The target was the Retrovirus-related Pol polyprotein from transposon TNT 1-94 of Araneus ventricosus, possibly a single domain of it.

Target sequence: MAESQARIETLSKSNFETWKLQMEAVLIKNDRFKYLSEVAPPPEPKEAYDSWKIEDSRTKADLILCIQPSELKLVKNCLTAKDMWEKLESTYQSKGPARKANLLKSLLQLKMETGSE

Starting antibody Fv, numbered sequentially along each chain: VH: EVQLQESGPSLVKPSQTLSLTCSVTGDLIRFNRWSWIRKFPGNKLEYMGYIDYSGDTHYHPSLKSRISITRDTSKNQYYLQLNSVTTEDTATYYCARGSLEYWGQGTSVTVSS VL: DIVLTQSPATLSVTPGDSVSLSCRASQSLSKYLHWYQQKSHESPRLLIKYANTLESGIPSRFSGSGSGTDFTLSINSVETEDFGMYFCQQYYTSNYTFGGGTKLEIK

The two are predicted to dock like this:
């Protein structure tokens, strides 16, 4: 029922930037945004782990329901919502990852050349 | 890209309180777990504790009577306070995110009279 | 606390050698063990999580193996940038502990 109040277009190869903004808004509204970046806790204490696992599973379900079936193979083996989100970002974000990497290398080189601070 | 930077005094006198700040860029501290770790002379690492997304804390039992970790989400900073320090608290202090995949550069603190 | 014992304390090698570093736990961790590298004047860097999963951006010459109480970090064909300290860390309980480290140094 949460999606029926705010419908978003399912993820395809061509809509990641818009999809990401809308998906983040849905997860913020549902108080599950944090599971996109929260690391799985240690297995002990078990009660804390189990409680986290339930919410992580709900967050994965929200993501899956908003992904076109043809794209689901990418995330079907992800164990956590965080892993799923990172996989989606690395696969769909920006058509120029080499350009971004080159810019980052240049910035790091300039920082090293001006001295460690 | 996520970056963490520690700041605070490099010299603290015994019995005083050590206070350190971690400034975070590239991420929002309210949405993750944020840790303090220290490295003693001789390369021994000790995990000190964390503050989580709810603002709840977990401290290593050996430090629990002396440690406080707090945060200010409006400044995107979190803090370490360590009370009643001794020379044995001399270490490099690191802030870190999550499962310790991002670390700050570390700040060296000497406790000496 | 869970004690992690790393051996050897120091390992001297020539670039191109392949090496294995050991971490032994005082109780079973299943696979909940991480490996870190720390070079001089740098912060620790996560290499391997959950015993055998390579962290993104880490060269494939690094690998991890083991479970339970005995874990190994392997470096196939050591490069000059690999020299430094290596630490294991248990991720089984929230009271995280680290091993004493292994120093990898040039022969």
């Amino acid at each position: 029922m949460a999606e029926s109040q705010a419908r978003i277009e399912t993820l395809s190869k061509s809509n990641f930037e818009t999809w990401k903004l809308q998906m983040e808004a849905v997860l913020i509204k549902n108080d599950r945004f944090k599971y996109l970046s929260e690391v799985a806790p240690p297995p002990e204490p078990k009660e804390a782990y189990d409680s986290w696992k339930i919410e992580d599973s709900r967050t994965k379900a929200d993501l899956i329901l908003c992904i076109q079936p043809s794209e689901l193979k990418l995330v079907k083996n992800c164990l956590t919502a965080k892993d799923m989100w990172e996989k989606l970002e690395s696969t769909y974000q920006s058509k120029g990852p080499a350009r971004k990497a080159n810019l980052l290398k240049s910035l790091l080189q300039l920082k090293m050349e001006t001295g460690s601070e | 890209e996520v970056q963490l930077q520690e700041s605070g005094p490099s010299l603290v006198k015994p019995s005083q309180t050590l206070s350190l700040t971690c400034s975070v860029t590239g991420d929002l501290i309210r949405f993750n777990r944020w840790s303090w770790i220290r490295k003693f002379p001789g390369n021994k690492l000790e995990y000190m504790g964390y503050i989580d997304y709810s603002g709840d804390t977990h401290y290593h039992p050996s430090l629990k009577s002396r440690i406080s970790i707090t945060r200010d989400t409006s400044k995107n900073q979190y803090y370490l306070q360590l009370n009643s320090v001794t020379t044995e608290d001399t270490a490099t202090y690191y802030c870190a995110r999550g499962s310790l995949e991002y670390w700050g550069q570390g700040t060296s603190v000497t406790v000496s009279s | 606390d869970i004690v992690l014992t790393q051996s050897p304390a120091t390992l001297s090698v020539t670039p191109g050698d392949s090496v294995s570093l050991s971490c032994r736990a005082s109780q079973s961790l299943s696979k909940y063990l991480h490996w870190y590298q720390q070079k001089s004047h740098e912060s620790p860097r996560l290499l391997i999580k959950y015993a055998n999963t390579l962290e993104s951006g880490i060269p494939s010459r690094f690998s991890g193996s083991g479970s339970g109480t005995d874990f190994t970090l392997s470096i196939n064909s050591v490069e000059t940038e690999d020299f430094g300290m290596y630490f294991c860390q248990q991720y089984y309980t929230s009271n995280y502990t680290f091993g004493g480290g292994t120093k990898l140094e040039i022969k």

Nothing was measured experimentally; all structures and effects on binding were model predictions.

The first variant, light-chain Thr93Asp, came out ahead of the starting design in the prediction. In CDR-L3, threonine had only grazed the target's Pro42 and Glu44, whereas aspartate lay firmly against Glu44. The closer fit may have helped, although two neighbouring acidic side chains would not normally favor each other. This variant became the baseline.

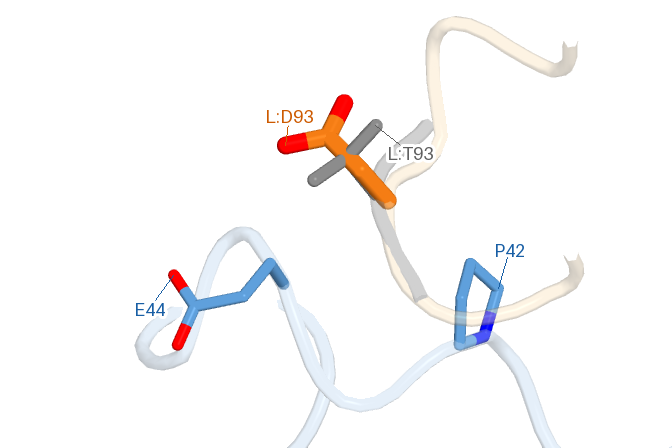
Light-chain Thr93Asp near the target's Pro42 and Glu44, with the old binder laid onto the new pose, the old side chain gray, the new one orange and target residues blue. In every panel, a dashed line is a polar contact in that particular model; the text goes by what most predictions agree on, which may be fewer bonds.

Light-chain Tyr92Lys + Ser94Leu was predicted to destabilize the complex greatly. Tyr92 had rested against the target's Pro43 and Glu44, and both light-chain residues had formed backbone-to-backbone hydrogen bonds with Glu44. The variant could not be placed reliably on the target. Losing an aromatic ring that lay against proline was a plausible cause, but the two swaps were not separated.

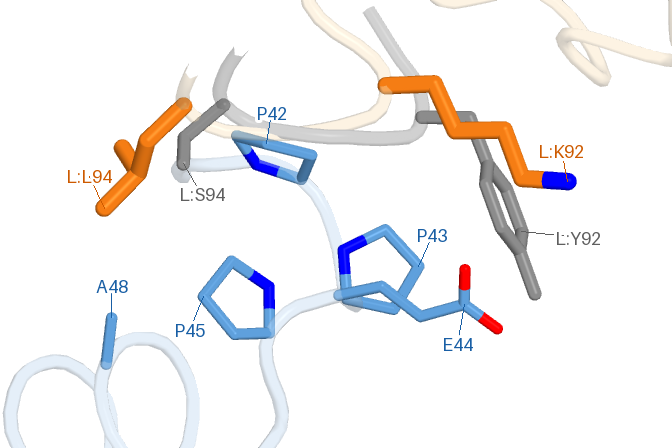
Light-chain Tyr92Lys + Ser94Leu beside the target's Pro42, Pro43, Glu44 and Pro45.

With heavy-chain Leu28Tyr + light-chain Tyr91Ala, predicted binding was weaker. In CDR-H1, the new tyrosine reached the target's Lys105, Ser106 and Gln109, where leucine had merely brushed Leu110. Light-chain Tyr91, however, had hydrogen-bonded to the backbone of the target's Ala40 and lain against Ala40, Pro41 and Pro42; alanine only skimmed Pro42 and Pro43. Heavy-chain Ser99 also lost contact with the target's Val39. These losses probably outweighed the new contacts.

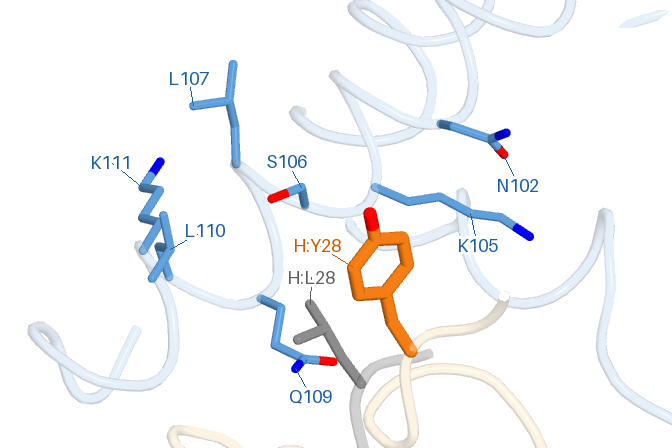
Heavy-chain Leu28Tyr near the target's Lys105, Ser106, Gln109 and Leu110.

Heavy-chain Asp52Asn left predicted binding essentially unchanged. Neither residue at this CDR-H2 position kept a consistent contact with the target, so removing the charge apparently mattered little. The baseline retained aspartate.

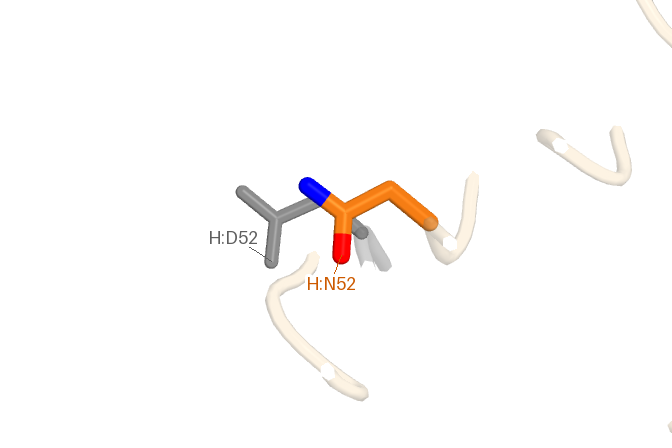
Heavy-chain Asp52Asn, with no target residue close enough to be drawn.

Heavy-chain Phe31Gln + light-chain Tyr91Val fell far behind the baseline in the prediction. Heavy-chain Phe31 had nestled against the target's Phe33 and Lys34, while light-chain Tyr91 had held the Ala40 to Pro42 stretch. No dependable binding arrangement emerged without them. Polar glutamine offered no ring, and valine lacked both the reach and the hydroxyl of tyrosine, so either swap could have been responsible.

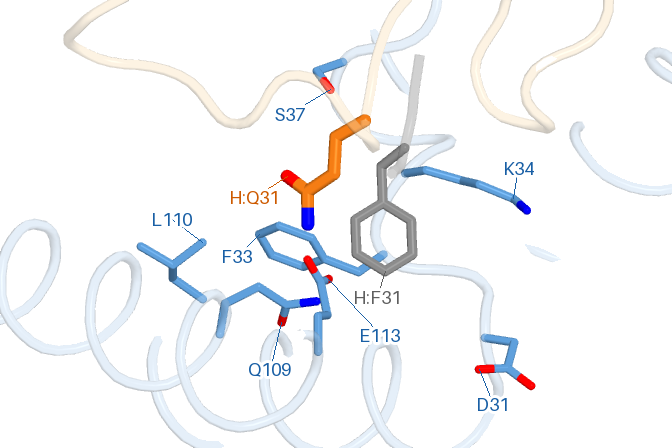
Heavy-chain Phe31Gln near the target's Phe33, Lys34 and Ser37.

Predicted binding was also much weaker for heavy-chain Gly26Lys + Leu28Gly + light-chain Tyr50Glu, whose position on the target was uncertain. Heavy-chain Gly26 had made no lasting contact, heavy-chain Leu28 had brushed the target's Leu110, and light-chain Tyr50 in CDR-L2 had grazed its Val39 and Ala40. Such marginal contacts did not explain the loss, although moving a glycine within CDR-H1 might have altered the loop's shape.

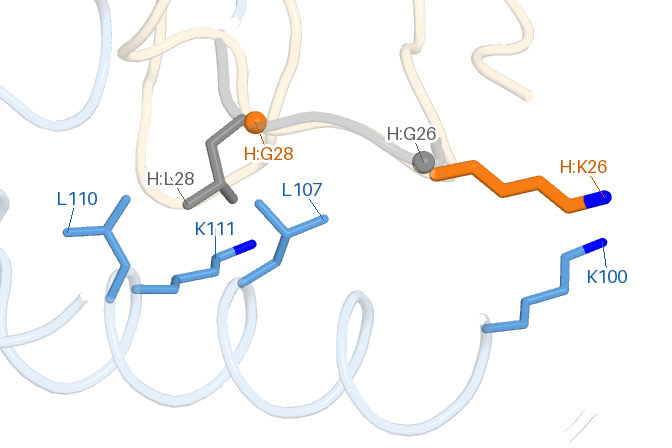
Heavy-chain Gly26Lys + Leu28Gly, laid onto the earlier design's pose, near the target's Lys100, Leu107, Leu110 and Lys111.

Light-chain Ser94Gln came out level with the baseline in the prediction. Glutamine preserved the backbone hydrogen bond to the target's Glu44 and added contact with Pro45. That extra contact brought no evident benefit, and the swap was set aside.

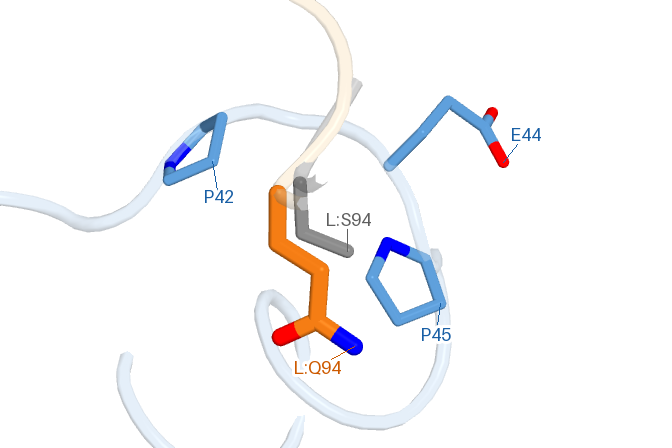
Light-chain Ser94Gln beside the target's Pro42, Glu44 and Pro45.

Heavy-chain Ser99Gly + light-chain Ser94Val was predicted to stabilize the complex. In CDR-H3, glycine kept only a trace of serine's contact with the target's Val39. Light-chain Val94 maintained the backbone bond to the target's Glu44 and settled against both Pro42 and Pro45, whose nonpolar rings plausibly suited a compact hydrophobic side chain. The binder also shifted on the target, and neither swap could be credited alone. Both entered the baseline.

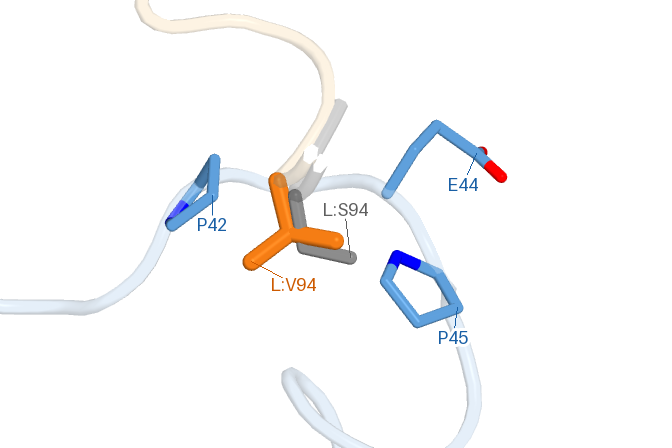
Light-chain Ser94Val beside the target's Pro42, Glu44 and Pro45.

For light-chain Tyr91Glu + Asp93Asn, predicted binding was far weaker. Asn93 formed a hydrogen bond to the target's Glu44, against which aspartate had simply rested. Glu91 still touched the target's Pro42 but lost tyrosine's contact with Pro41 and its hydrogen bond to Ala40. A carboxylate in place of a ring beside these prolines seemed the likelier source of the damage.

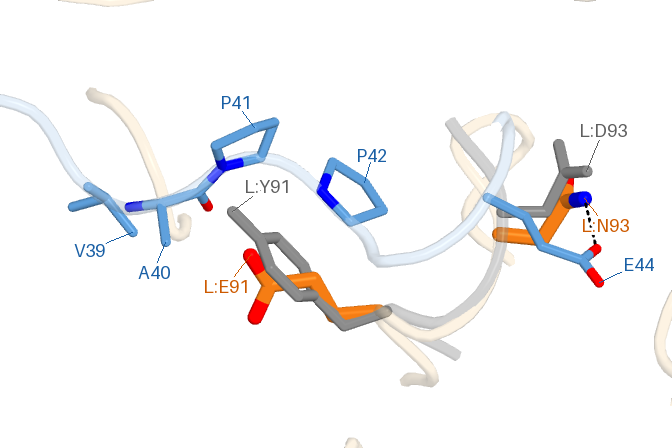
Light-chain Tyr91Glu + Asp93Asn along the target's Ala40, Pro41, Pro42 and Glu44.

The prediction put heavy-chain Arg30Asn + light-chain Tyr32Leu far behind, with no trustworthy placement of the binder. Heavy-chain Arg30 had been in faint contact with the target's Glu117, while light-chain Tyr32 in CDR-L1 had lain against its Pro43. Branched leucine may have been a poor substitute for a flat ring over proline, though the lost positive charge could also have contributed.

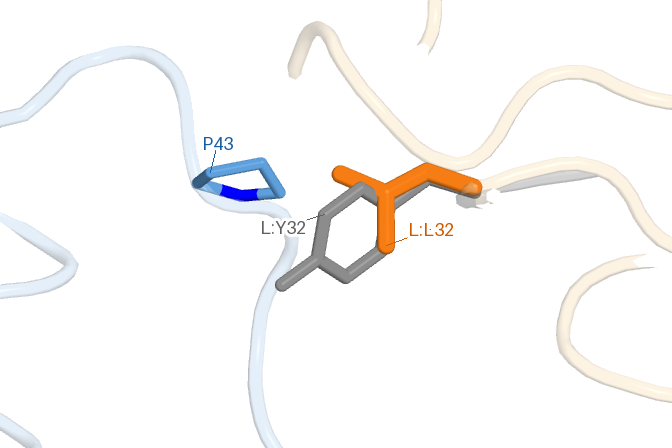
Light-chain Tyr32Leu, laid onto the earlier design's pose, beside the target's Pro43.

Heavy-chain Asp52Asn, now made on the updated baseline, was again predicted to have no appreciable effect. The position remained without a regular target contact. A salt bridge appeared between heavy-chain Arg33 and the target's Glu38, but it gave no net advantage, and the baseline stood.

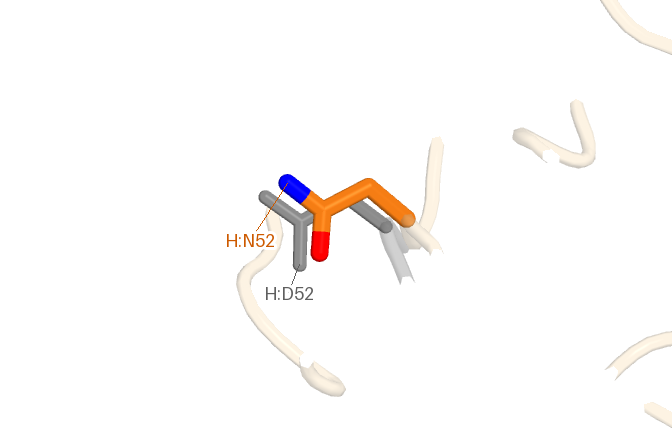
Heavy-chain Asp52Asn on the updated baseline, with no target residue near enough to be shown.

Heavy-chain Arg33Phe + light-chain Tyr91Trp + Val94Tyr was predicted to destabilize the complex severely, and no credible bound position was found. Heavy-chain Arg33 had skimmed the target's Glu38, Pro41 and Pro42, and light-chain Tyr91 and Val94 had fitted against the same proline-rich loop. Three bulky rings may have crowded this region, and tryptophan also lacked the hydroxyl available to tyrosine for bonding to the target's Ala40.

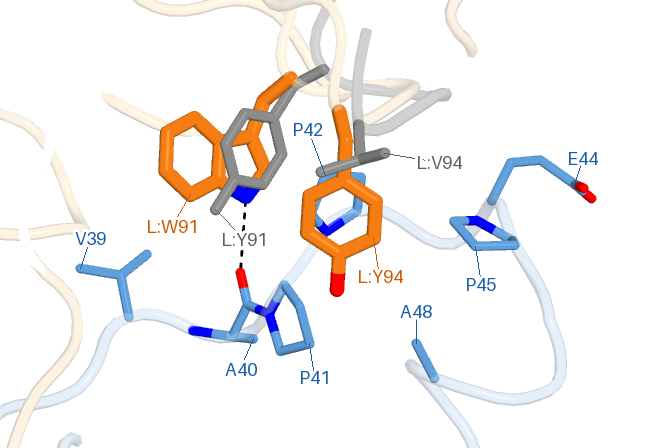
Light-chain Tyr91Trp + Val94Tyr along the target's Ala40, Pro41, Pro42, Glu44 and Pro45.

Heavy-chain Tyr53Phe + light-chain Asp93Thr came out behind in the prediction. In CDR-H2, phenylalanine kept tyrosine's contact with the target's Lys34 and added Glu38, while light-chain Thr93 lay against the target's Glu44 as aspartate had. The contacts did not account for the decline, but it agreed with the earlier preference for aspartate at light-chain position 93.

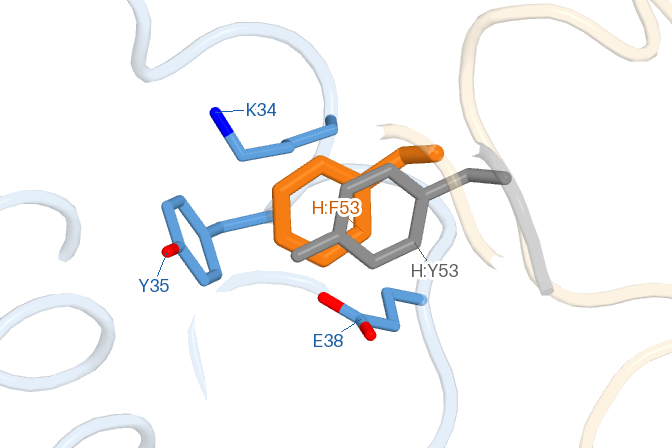
Heavy-chain Tyr53Phe near the target's Lys34, Tyr35 and Glu38.

Predicted binding was stronger with heavy-chain Arg33Leu + Asp52Asn + Tyr53Ser. Ser53 stayed against the target's Lys34 and hydrogen-bonded to Glu38 through both its backbone and its side chain. Leu33 and Asn52 each touched Glu38 lightly, and heavy-chain Phe31 exchanged contact with the target's Lys34 for Ile28. A small hydroxyl-bearing residue plausibly suited this polar patch better than a ring did. Asp52Asn alone had been neutral, but the contributions within this trio were unresolved, and all three were carried forward.

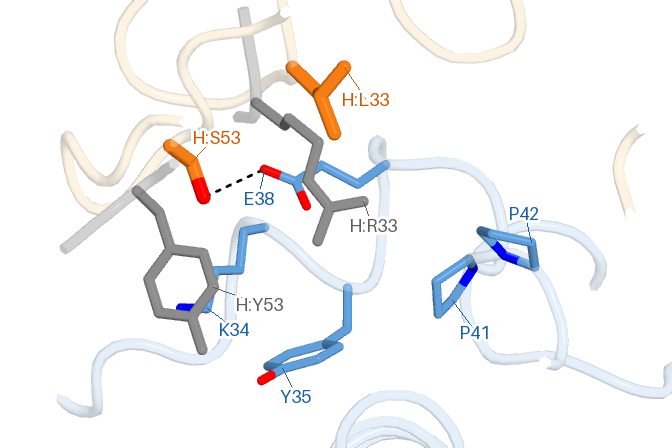
Heavy-chain Tyr53Ser + Arg33Leu near the target's Lys34, Glu38, Pro41 and Pro42.

Heavy-chain Leu28Gln + Leu33Pro + light-chain Tyr92Thr was predicted to destabilize the complex. Heavy-chain Gln28 lost the contact that leucine had by then made with the target's Leu104. Light-chain Thr92 kept the backbone bond to the target's Glu44 but no longer covered Pro43 and Glu44, and light-chain Val94 left Pro42. In the heavy chain, Pro33 pressed closer to the target's Glu38, Asn32 bonded to Ser37, and Phe31 returned from Ile28 to Lys34. These gains apparently did not offset the lost nonpolar contacts and a new like-charge approach between heavy-chain Arg97 and the target's Lys82.

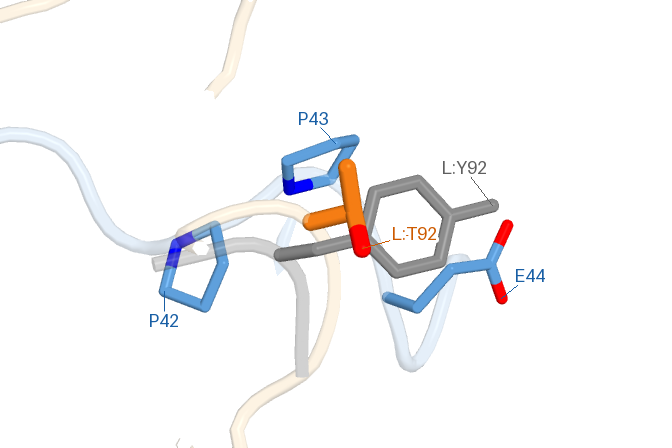
Light-chain Tyr92Thr beside the target's Pro42, Pro43 and Glu44.

The best design overall therefore carried heavy-chain Arg33Leu + Asp52Asn + Tyr53Ser + Ser99Gly and light-chain Thr93Asp + Ser94Val. It came out far ahead of the starting design in the prediction, although its interface was modelled with only moderate confidence.

Its sequence was: VH: EVQLQESGPSLVKPSQTLSLTCSVTGDLIRFNLWSWIRKFPGNKLEYMGYINSSGDTHYHPSLKSRISITRDTSKNQYYLQLNSVTTEDTATYYCARGGLEYWGQGTSVTVSS VL: DIVLTQSPATLSVTPGDSVSLSCRASQSLSKYLHWYQQKSHESPRLLIKYANTLESGIPSRFSGSGSGTDFTLSINSVETEDFGMYFCQQYYDVNYTFGGGTKLEIK

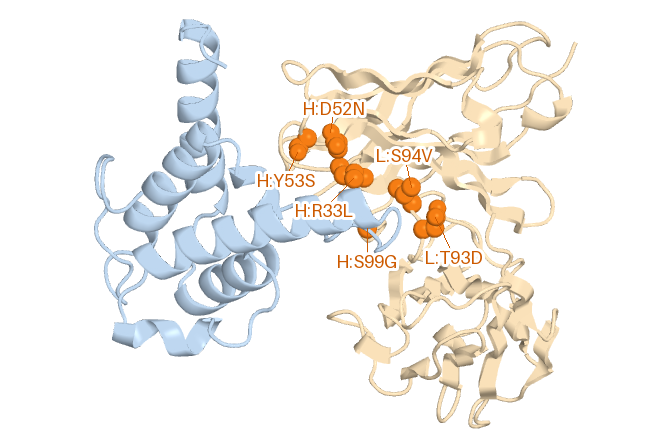
The final complex, with the target pale blue, the binder pale orange and side chains that differ from the start shown as orange spheres.

The predictions favored light-chain tyrosines at positions 32, 91, 92 and 96 against the target's proline-rich loop, with Tyr91 bonding to the backbone of Ala40. Alongside them, they favored light-chain aspartate at 93, a compact hydrophobic residue at 94, and backbone bonds from positions 92 and 94 to the target's Glu44. In the heavy chain, the preferred arrangement placed nonpolar Leu28 against the target's Leu104, aromatic Phe31 against its Ile28 and Phe33, and small polar Ser53 and Ser54 in hydrogen bonds with its Glu38 and Lys34, respectively. The main changes to avoid were replacing light-chain Tyr32, Tyr91 or Tyr92 or heavy-chain Phe31, and adding several bulky rings around the target's prolines. Every such variant had weaker predicted binding, although each contained more than one swap.